User: The target is a Streptomyces condensation domain-containing protein, possibly one domain of it: MSFAQQRLWFLDQLDPGSAEYVVPVVFRVRGPLDVGVLGAALDVLVERHEVLRTCFRVGAGGDPVQVVGDPWHVVVEQVDVSGDADALGAGRAAVESFGHRPFDLGEGRLLRAMTVAVGEDDCLFALAMHHVVV

The starting binder is a nanobody: QVQLVESGGGLVQAGGSLRLSCAASRSDVIVLGMGWYRQAPGKQRELVADIRVPGGTNYADSVKGRFTIARDNAKNTAYLQMNSLKPEDTAVYYCNALLIGDEVLDLWGQGTQVTVSS

Computed backbone of the complex, before any changes:
Amino acid sequence: MSFAQQRLWFLDQLDPGSAEYVVPVVFRVRGPLDVGVLGAALDVLVERHEVLRTCFRVGAGGDPVQVVGDPWHVVVEQVDVSGDADALGAGRAAVESFGHRPFDLGEGRLLRAMTVAVGEDDCLFALAMHHVVV
Amino acid sequence: QVQLVESGGGLVQAGGSLRLSCAASRSDVIVLGMGWYRQAPGKQRELVADIRVPGGTNYADSVKGRFTIARDNAKNTAYLQMNSLKPEDTAVYYCNALLIGDEVLDLWGQGTQVTVSS
């Protein structure tokens, strides 16, 4: 575990409910988007990158340790705000709320995904991860 | 149809530098990760460096401090700056990209020869 990872883990232990170290990434997608394909692509990332399937826990003596787990399935959350008068504004608010959800470093699974339909063939695709996996 | 367009290889003396580039041929796909693998004759293909959208870069131990990967997301392009090249860096370098189009696409470039003479 790097010094940067240890620092982030330590800060998380001080404030476990904080979303301060959550890093969102947002794409605007025009055209059809298959959520099953998105989930499958994210599953490939989790399989390839051990840090995306690592738990950060307290070891003997109180020091942080890493436990690399098995590949896990990323469930893509789906939200539809296309019926709203200000659909894009509602979509941006949903993505903002999504980016404020904290992670549990001890539980792992440090990646989340969401799509927000804002119109026909028009959606926001959001990913959120803990800074420790950046 | 999406393709990876590679450039930047060649012959260089030890201690020299090369810069590889790899671009997705379309800008309307979501590229989750890009990177380079290399394969020397008689050896298995090995990771050199990768960069992913949900954060982070990885480097093989043999290239840390000498190679730098960077990405221009607007152009769906990755660059590998290779400094302080050694004869053991001689290989065919393959760009790889994981992207989302109509389906999951795990694309490989045609390969770029890098030859480092002593």

What is the site like?

Model: Numbering each chain sequentially, the target offers a largely hydrophobic helix bearing Ala41, Leu45 and Arg48, followed by His49, beside strands bearing Phe27, Phe125 and Met129. All structures and outcomes here are predictions and may not reflect real binding.

User: What about leucine in place of both the binder's Pro54 and Asp106?

Model: Pro54 rests against target Leu111 and Met129, while Asp106 forms a salt bridge with target Arg48. The result is a large predicted loss, with no reliable pose. Leucine cannot pair with arginine's charge, though either replacement could be responsible.

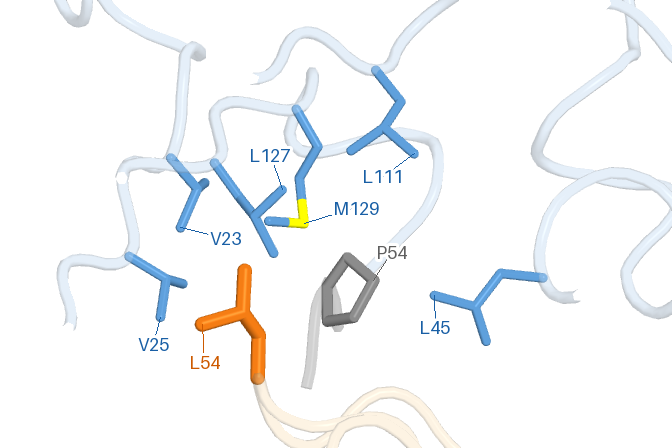
Leucine in place of Pro54, overlaid on the parent's pose near Leu111 and Met129, with the old side chain gray, the new orange and target residues blue. These views use one predicted model apiece and draw its polar contacts as dashes; the discussion ignores those that don't recur across predictions.

User: Lysine in place of Arg52, and isoleucine in place of Val53?

Model: Arg52 touches target His49 and hydrogen-bonds to the Val133 backbone; Val53 meets target Val25 and Phe27. This candidate is less likely to bind, by the model. Those contacts all survive and lysine adds target Leu52, so contacts don't explain it.

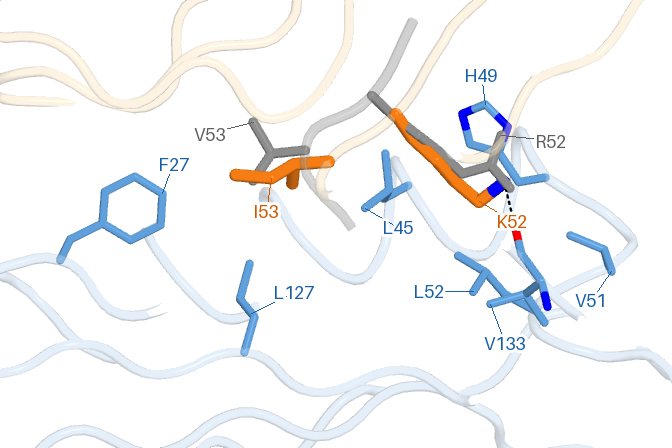
Lys52 and Ile53 near target Phe27, His49 and Val133.

User: Tryptophan in place of Leu32, with leucine in place of Asp50?

Model: Leu32 sits against target Ala41 and Leu45, and Asp50 grazes target His49. The predicted loss is large, and placement becomes uncertain. Tryptophan may be too bulky against the helix.

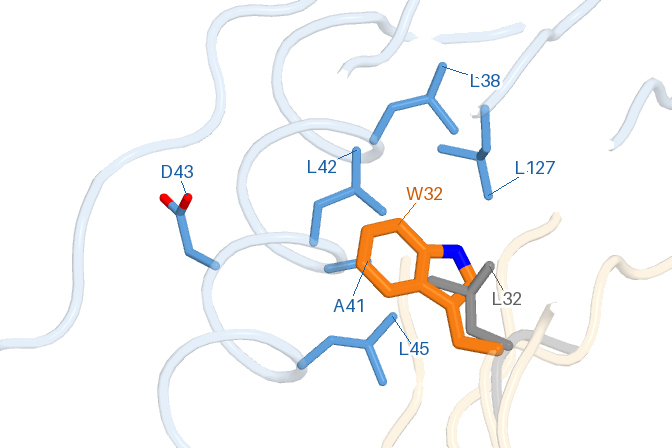
Trp32 overlaid on the parent's pose near target Ala41 and Leu45.

User: Asparagine in place of Asp50, serine in place of Pro54 and leucine in place of Asp106?

Model: These contact target His49 (faintly), Leu111 and Met129, and Arg48, respectively. Binding is much less likely, by the model, and no dependable pose emerges. Losing proline's rigidity or aspartate's charge could matter.

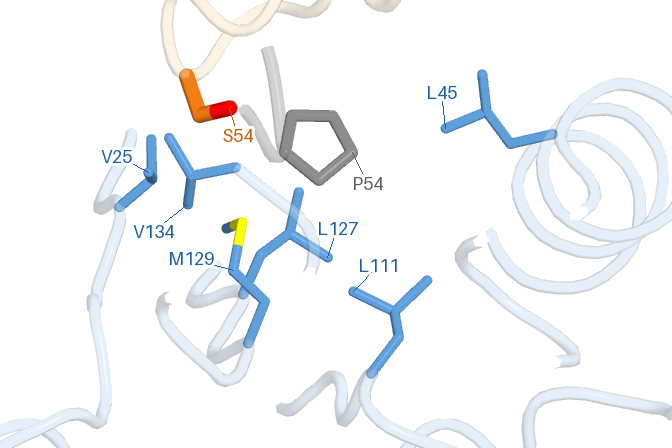
Ser54 overlaid on the parent's pose near target Leu111 and Met129.

User: Phenylalanine in place of Ile100, and tyrosine in place of Asp106?

Model: Ile100 lies against target Leu38 and Ala41; Asp106 pairs with target Arg48. A large predicted loss follows, without a settled pose. The rings may crowd the helix, and tyrosine lacks the negative charge.

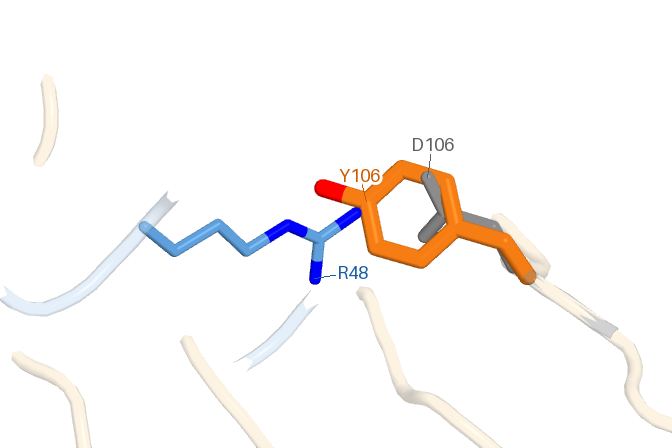
Tyr106 overlaid on the parent's pose near target Arg48.

User: Isoleucine in place of Gly56, and valine in place of Leu98?

Model: Gly56 brushes target Val134, and Leu98 covers target Val44 and Leu45. By the model, this candidate is far less likely to bind, and its position is unresolved. Valine may be too short to reach the helix well.

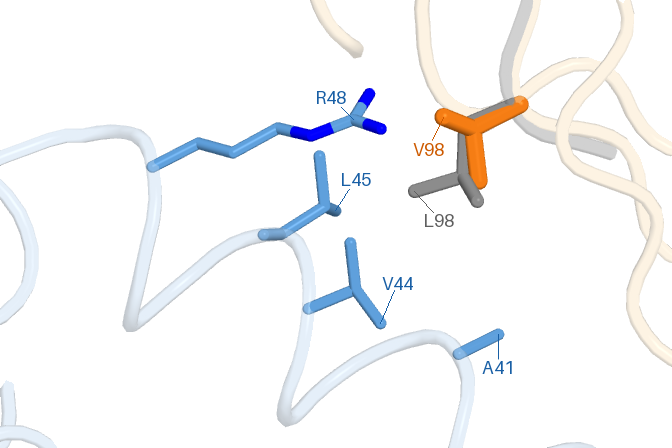
Val98 overlaid on the parent's pose near target Val44 and Leu45.

User: Glutamate in place of Gly33, and tyrosine in place of Arg52?

Model: Gly33 has no consistent partner; Arg52 contacts target His49 and Val133. This is a predicted gain, and it becomes the parent. Glu33 touches target Leu45, forms a salt bridge with Arg48 and hydrogen-bonds to His49. Tyr52 nestles among target Leu45, His49, Leu52 and Met129. Charge pairing and aromatic packing together probably outweigh the lost hydrogen bonds to Val133 and from binder Asn96 to Arg48.

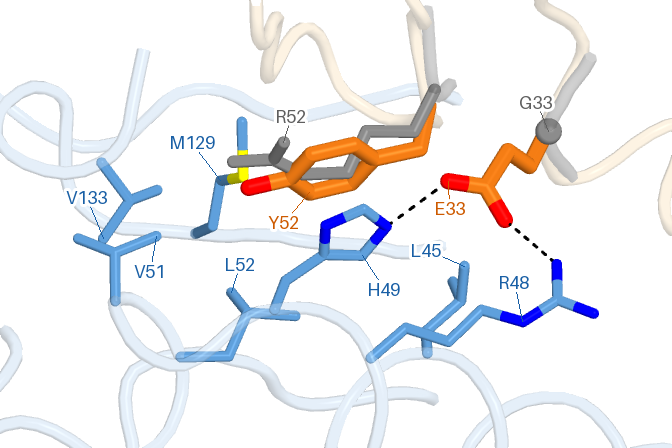
Tyr52 and Glu33 near target Leu45, Arg48, His49 and Met129.

User: Arginine in place of Tyr52, with phenylalanine in place of Leu98?

Model: Tyr52 has the packing just described, and Leu98 meets target Val44 and Leu45. The model makes this less likely to bind than the parent. Arg52 keeps only His49. Phe98 adds target Ala41 and Arg48, but binder Leu32 leaves the helix, perhaps displaced.

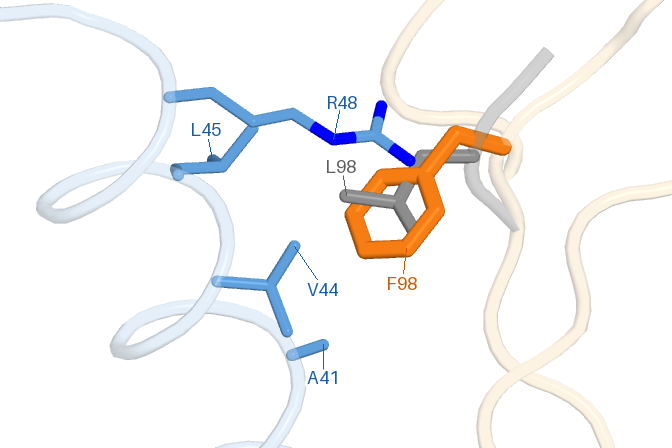
Phe98 near target Ala41, Val44, Leu45 and Arg48.

User: Asparagine in place of Gly55, methionine in place of Leu98 and isoleucine in place of Asp106?

Model: Gly55 skims target Val134, Leu98 lies on the helix, and Asp106 pairs with target Arg48. Together they give a large predicted loss. Asn55 remains peripheral and Met98 adds target Ala41, but the salt bridge from 106 disappears and binder Leu32 loses target Leu42 and Leu45. Both may contribute.

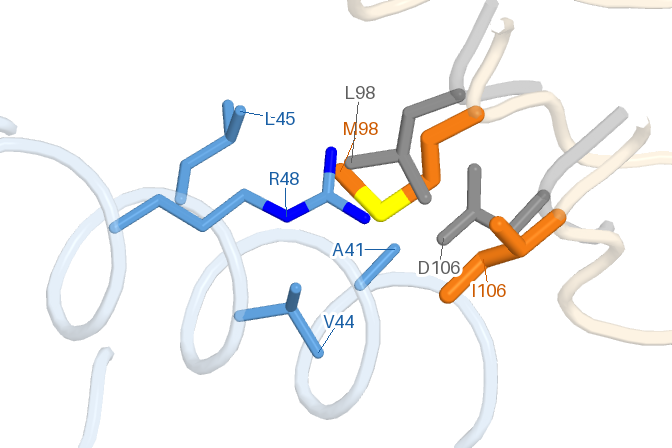
Met98 and Ile106 near target Val44, Leu45 and Arg48.

User: Leucine in place of Ile30, and valine in place of both Gly56 and Ile100?

Model: In the parent, Ile30 touches target Phe27, Val29 and Phe125, Gly56 grazes Val133 and Val134, and Ile100 meets Leu38 and Ala41. The candidate is more likely to bind, by the model, and is the new parent. Leu30 keeps only Phe125, Val56 rests on Val134, and Val100 shifts to Val37 and Leu38. Binder Leu32 gains target Leu38, suggesting a better helix fit, though no single replacement can be credited.

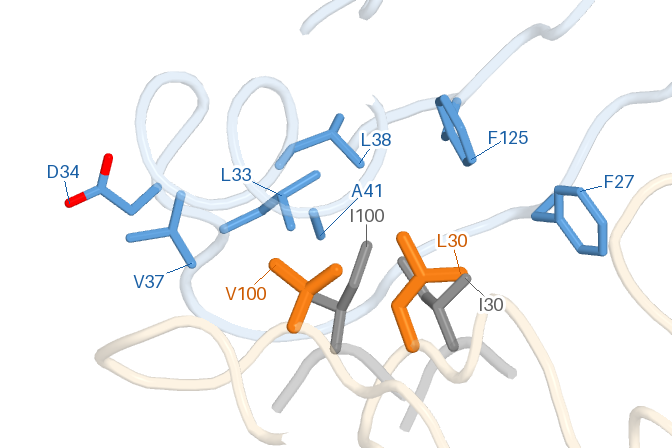
Leu30 and Val100 near target Val37, Leu38 and Phe125.

User: Tryptophan in place of Pro54, and phenylalanine in place of Leu98?

Model: Pro54 now contacts target Val25 and Met129; Leu98 still covers Val44 and Leu45. The prediction is a large loss. Trp54 reaches target Leu45, His49 and Leu52, and Phe98 adds Ala41, while binder Glu33 loses Leu45 and its His49 hydrogen bond. The rings seem to intrude on their neighbors.

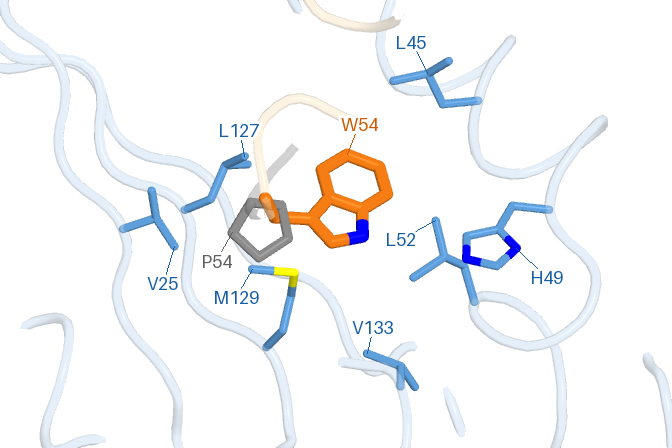
Trp54 near target Leu45, His49, Leu52 and Met129.

User: Phenylalanine in place of Leu30, tryptophan in place of Leu32 and histidine in place of Asp106?

Model: Leu30 touches target Phe125, Leu32 spans Leu38, Ala41, Leu42 and Leu45, and Asp106 pairs with Arg48. Binding becomes far less likely, by the model, with no trustworthy pose. Crowding and lost charge are both plausible causes.

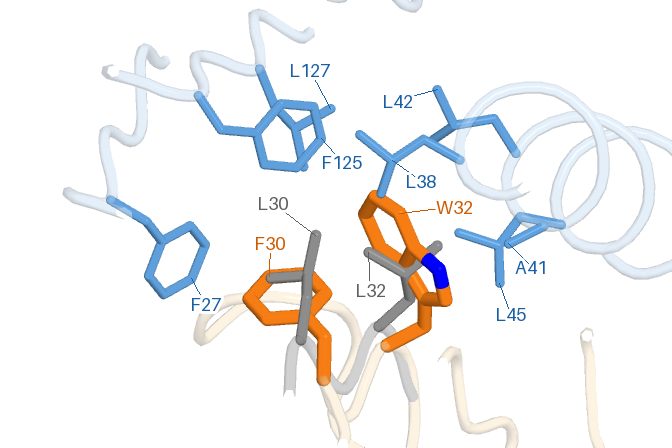
Trp32 and Phe30 near target Ala41, Leu45 and Phe125.

User: Tyrosine in place of Asp50, arginine in place of Asn58 and lysine in place of Gly101?

Model: Asp50 and Asn58 lightly touch target His49, as Gly101 does Val37. The predicted loss is large. Tyr50 hydrogen-bonds to His49, but Arg58 only brushes target Val51 and Lys101 finds no steady partner. Added positive charge may suit the Arg48 region poorly.

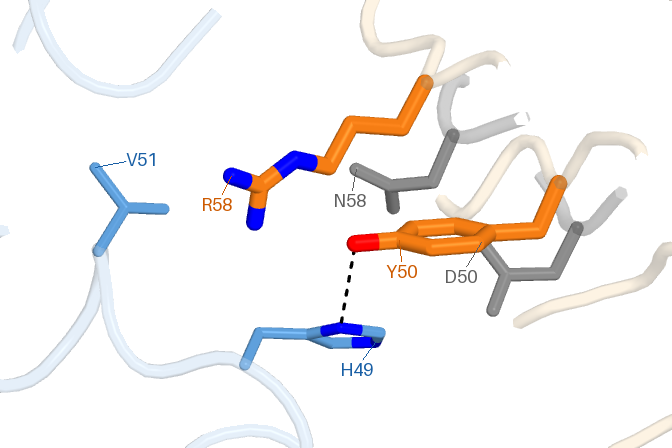
Arg58 and Tyr50 near target His49 and Val51.

User: Isoleucine in place of Pro54, and glutamate in place of Asp106?

Model: Pro54 meets target Val25 and Met129, and Asp106 pairs with Arg48. This candidate is much less likely to bind, by the model. Ile54 adds target Val23 and Glu106 keeps the bridge, though binder Tyr52 loses target Leu45. Contacts hardly account for so much; loop shape or side-chain length may matter.

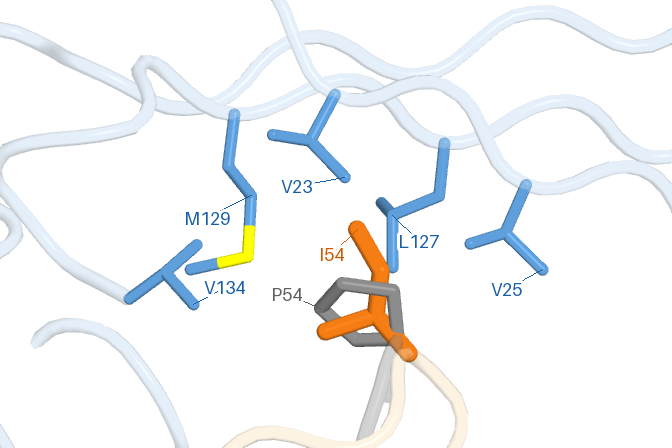
Ile54 near target Val23, Val25 and Met129.

User: Valine in place of Leu30, phenylalanine in place of Val56 and isoleucine in place of Val100?

Model: The old residues touch target Phe125, Val134, and Val37 and Leu38, respectively. A large loss is predicted. Val30 adds target Phe27 and Val29, Phe56 adds Val133, and Ile100 trades Val37 for Ala41. Binder Leu32 loses target Leu38 and binder Tyr52 loses target Leu52, so the edges may gain at the center's expense.

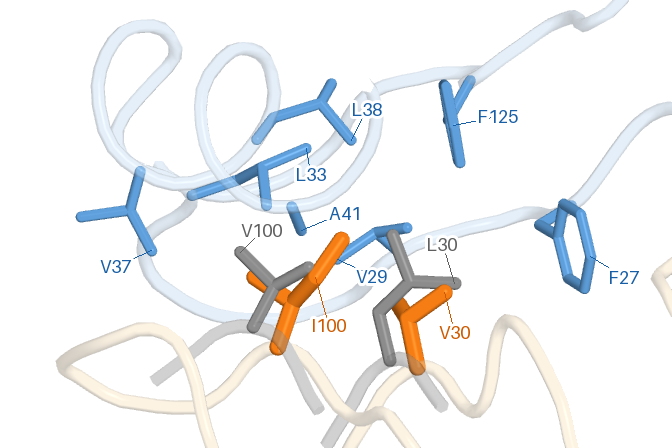
Ile100 and Val30 near target Phe27, Leu38, Ala41 and Phe125.

User: Isoleucine in place of both Leu30 and Pro54?

Model: Leu30 contacts target Phe125, and Pro54 target Val25 and Met129. It comes out as a predicted loss. Ile30 keeps Phe125 and Ile54 adds Val23, but Leu32 and Tyr52 shed the same contacts as just before, perhaps loosening the fit. The earlier Ile54 candidate fares worse, which tentatively counts against Glu106.

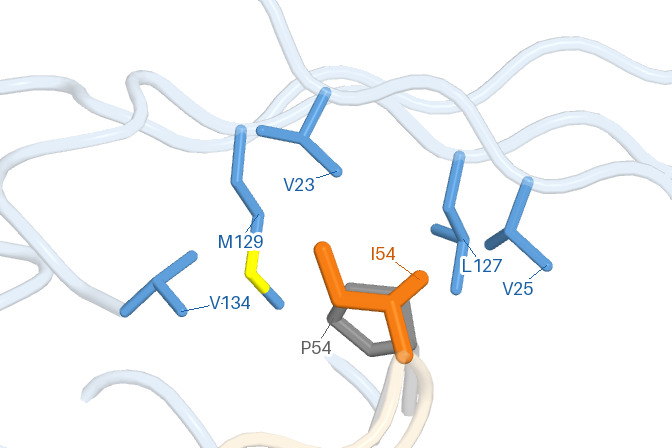
Ile54 beside target Val23, Val25 and Met129.

User: Which design is best overall, and what does this target want?

Model: The best carries Leu30, Glu33, Tyr52, Val56 and Val100, a large predicted gain over the start, with a confidently modelled interface: QVQLVESGGGLVQAGGSLRLSCAASRSDVLVLEMGWYRQAPGKQRELVADIYVPGVTNYADSVKGRFTIARDNAKNTAYLQMNSLKPEDTAVYYCNALLVGDEVLDLWGQGTQVTVSS

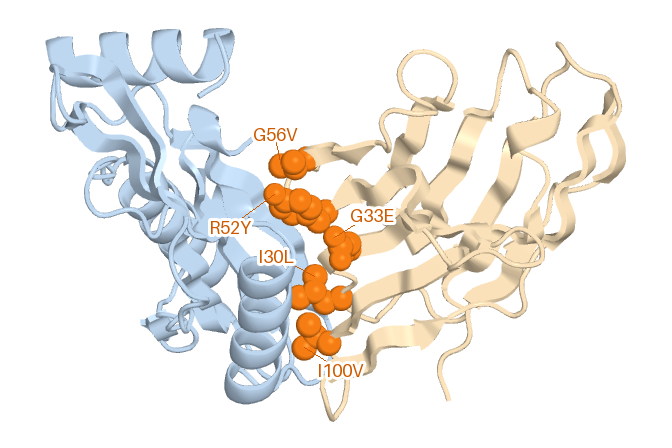
The final complex, with the target pale blue, the binder pale orange and changed side chains as orange spheres.

The predictions favor moderate aliphatic side chains along the target helix, at binder Leu32, Leu98, Val100 and Val104. They favor two acids, Glu33 and Asp106, facing target Arg48, and an aromatic Tyr52 among target Leu45, His49, Leu52 and Met129. Binder Leu30, Val53 and Pro54 cover the strands, while Val56 reaches target Val134.

They disfavor bulky rings at binder positions 32, 54 and 98, and every tested replacement of Pro54, Leu98 or Asp106, although each comes with other changes. Extra contacts do not ensure a predicted gain, especially when Leu32, Glu33 or Tyr52 loses its own.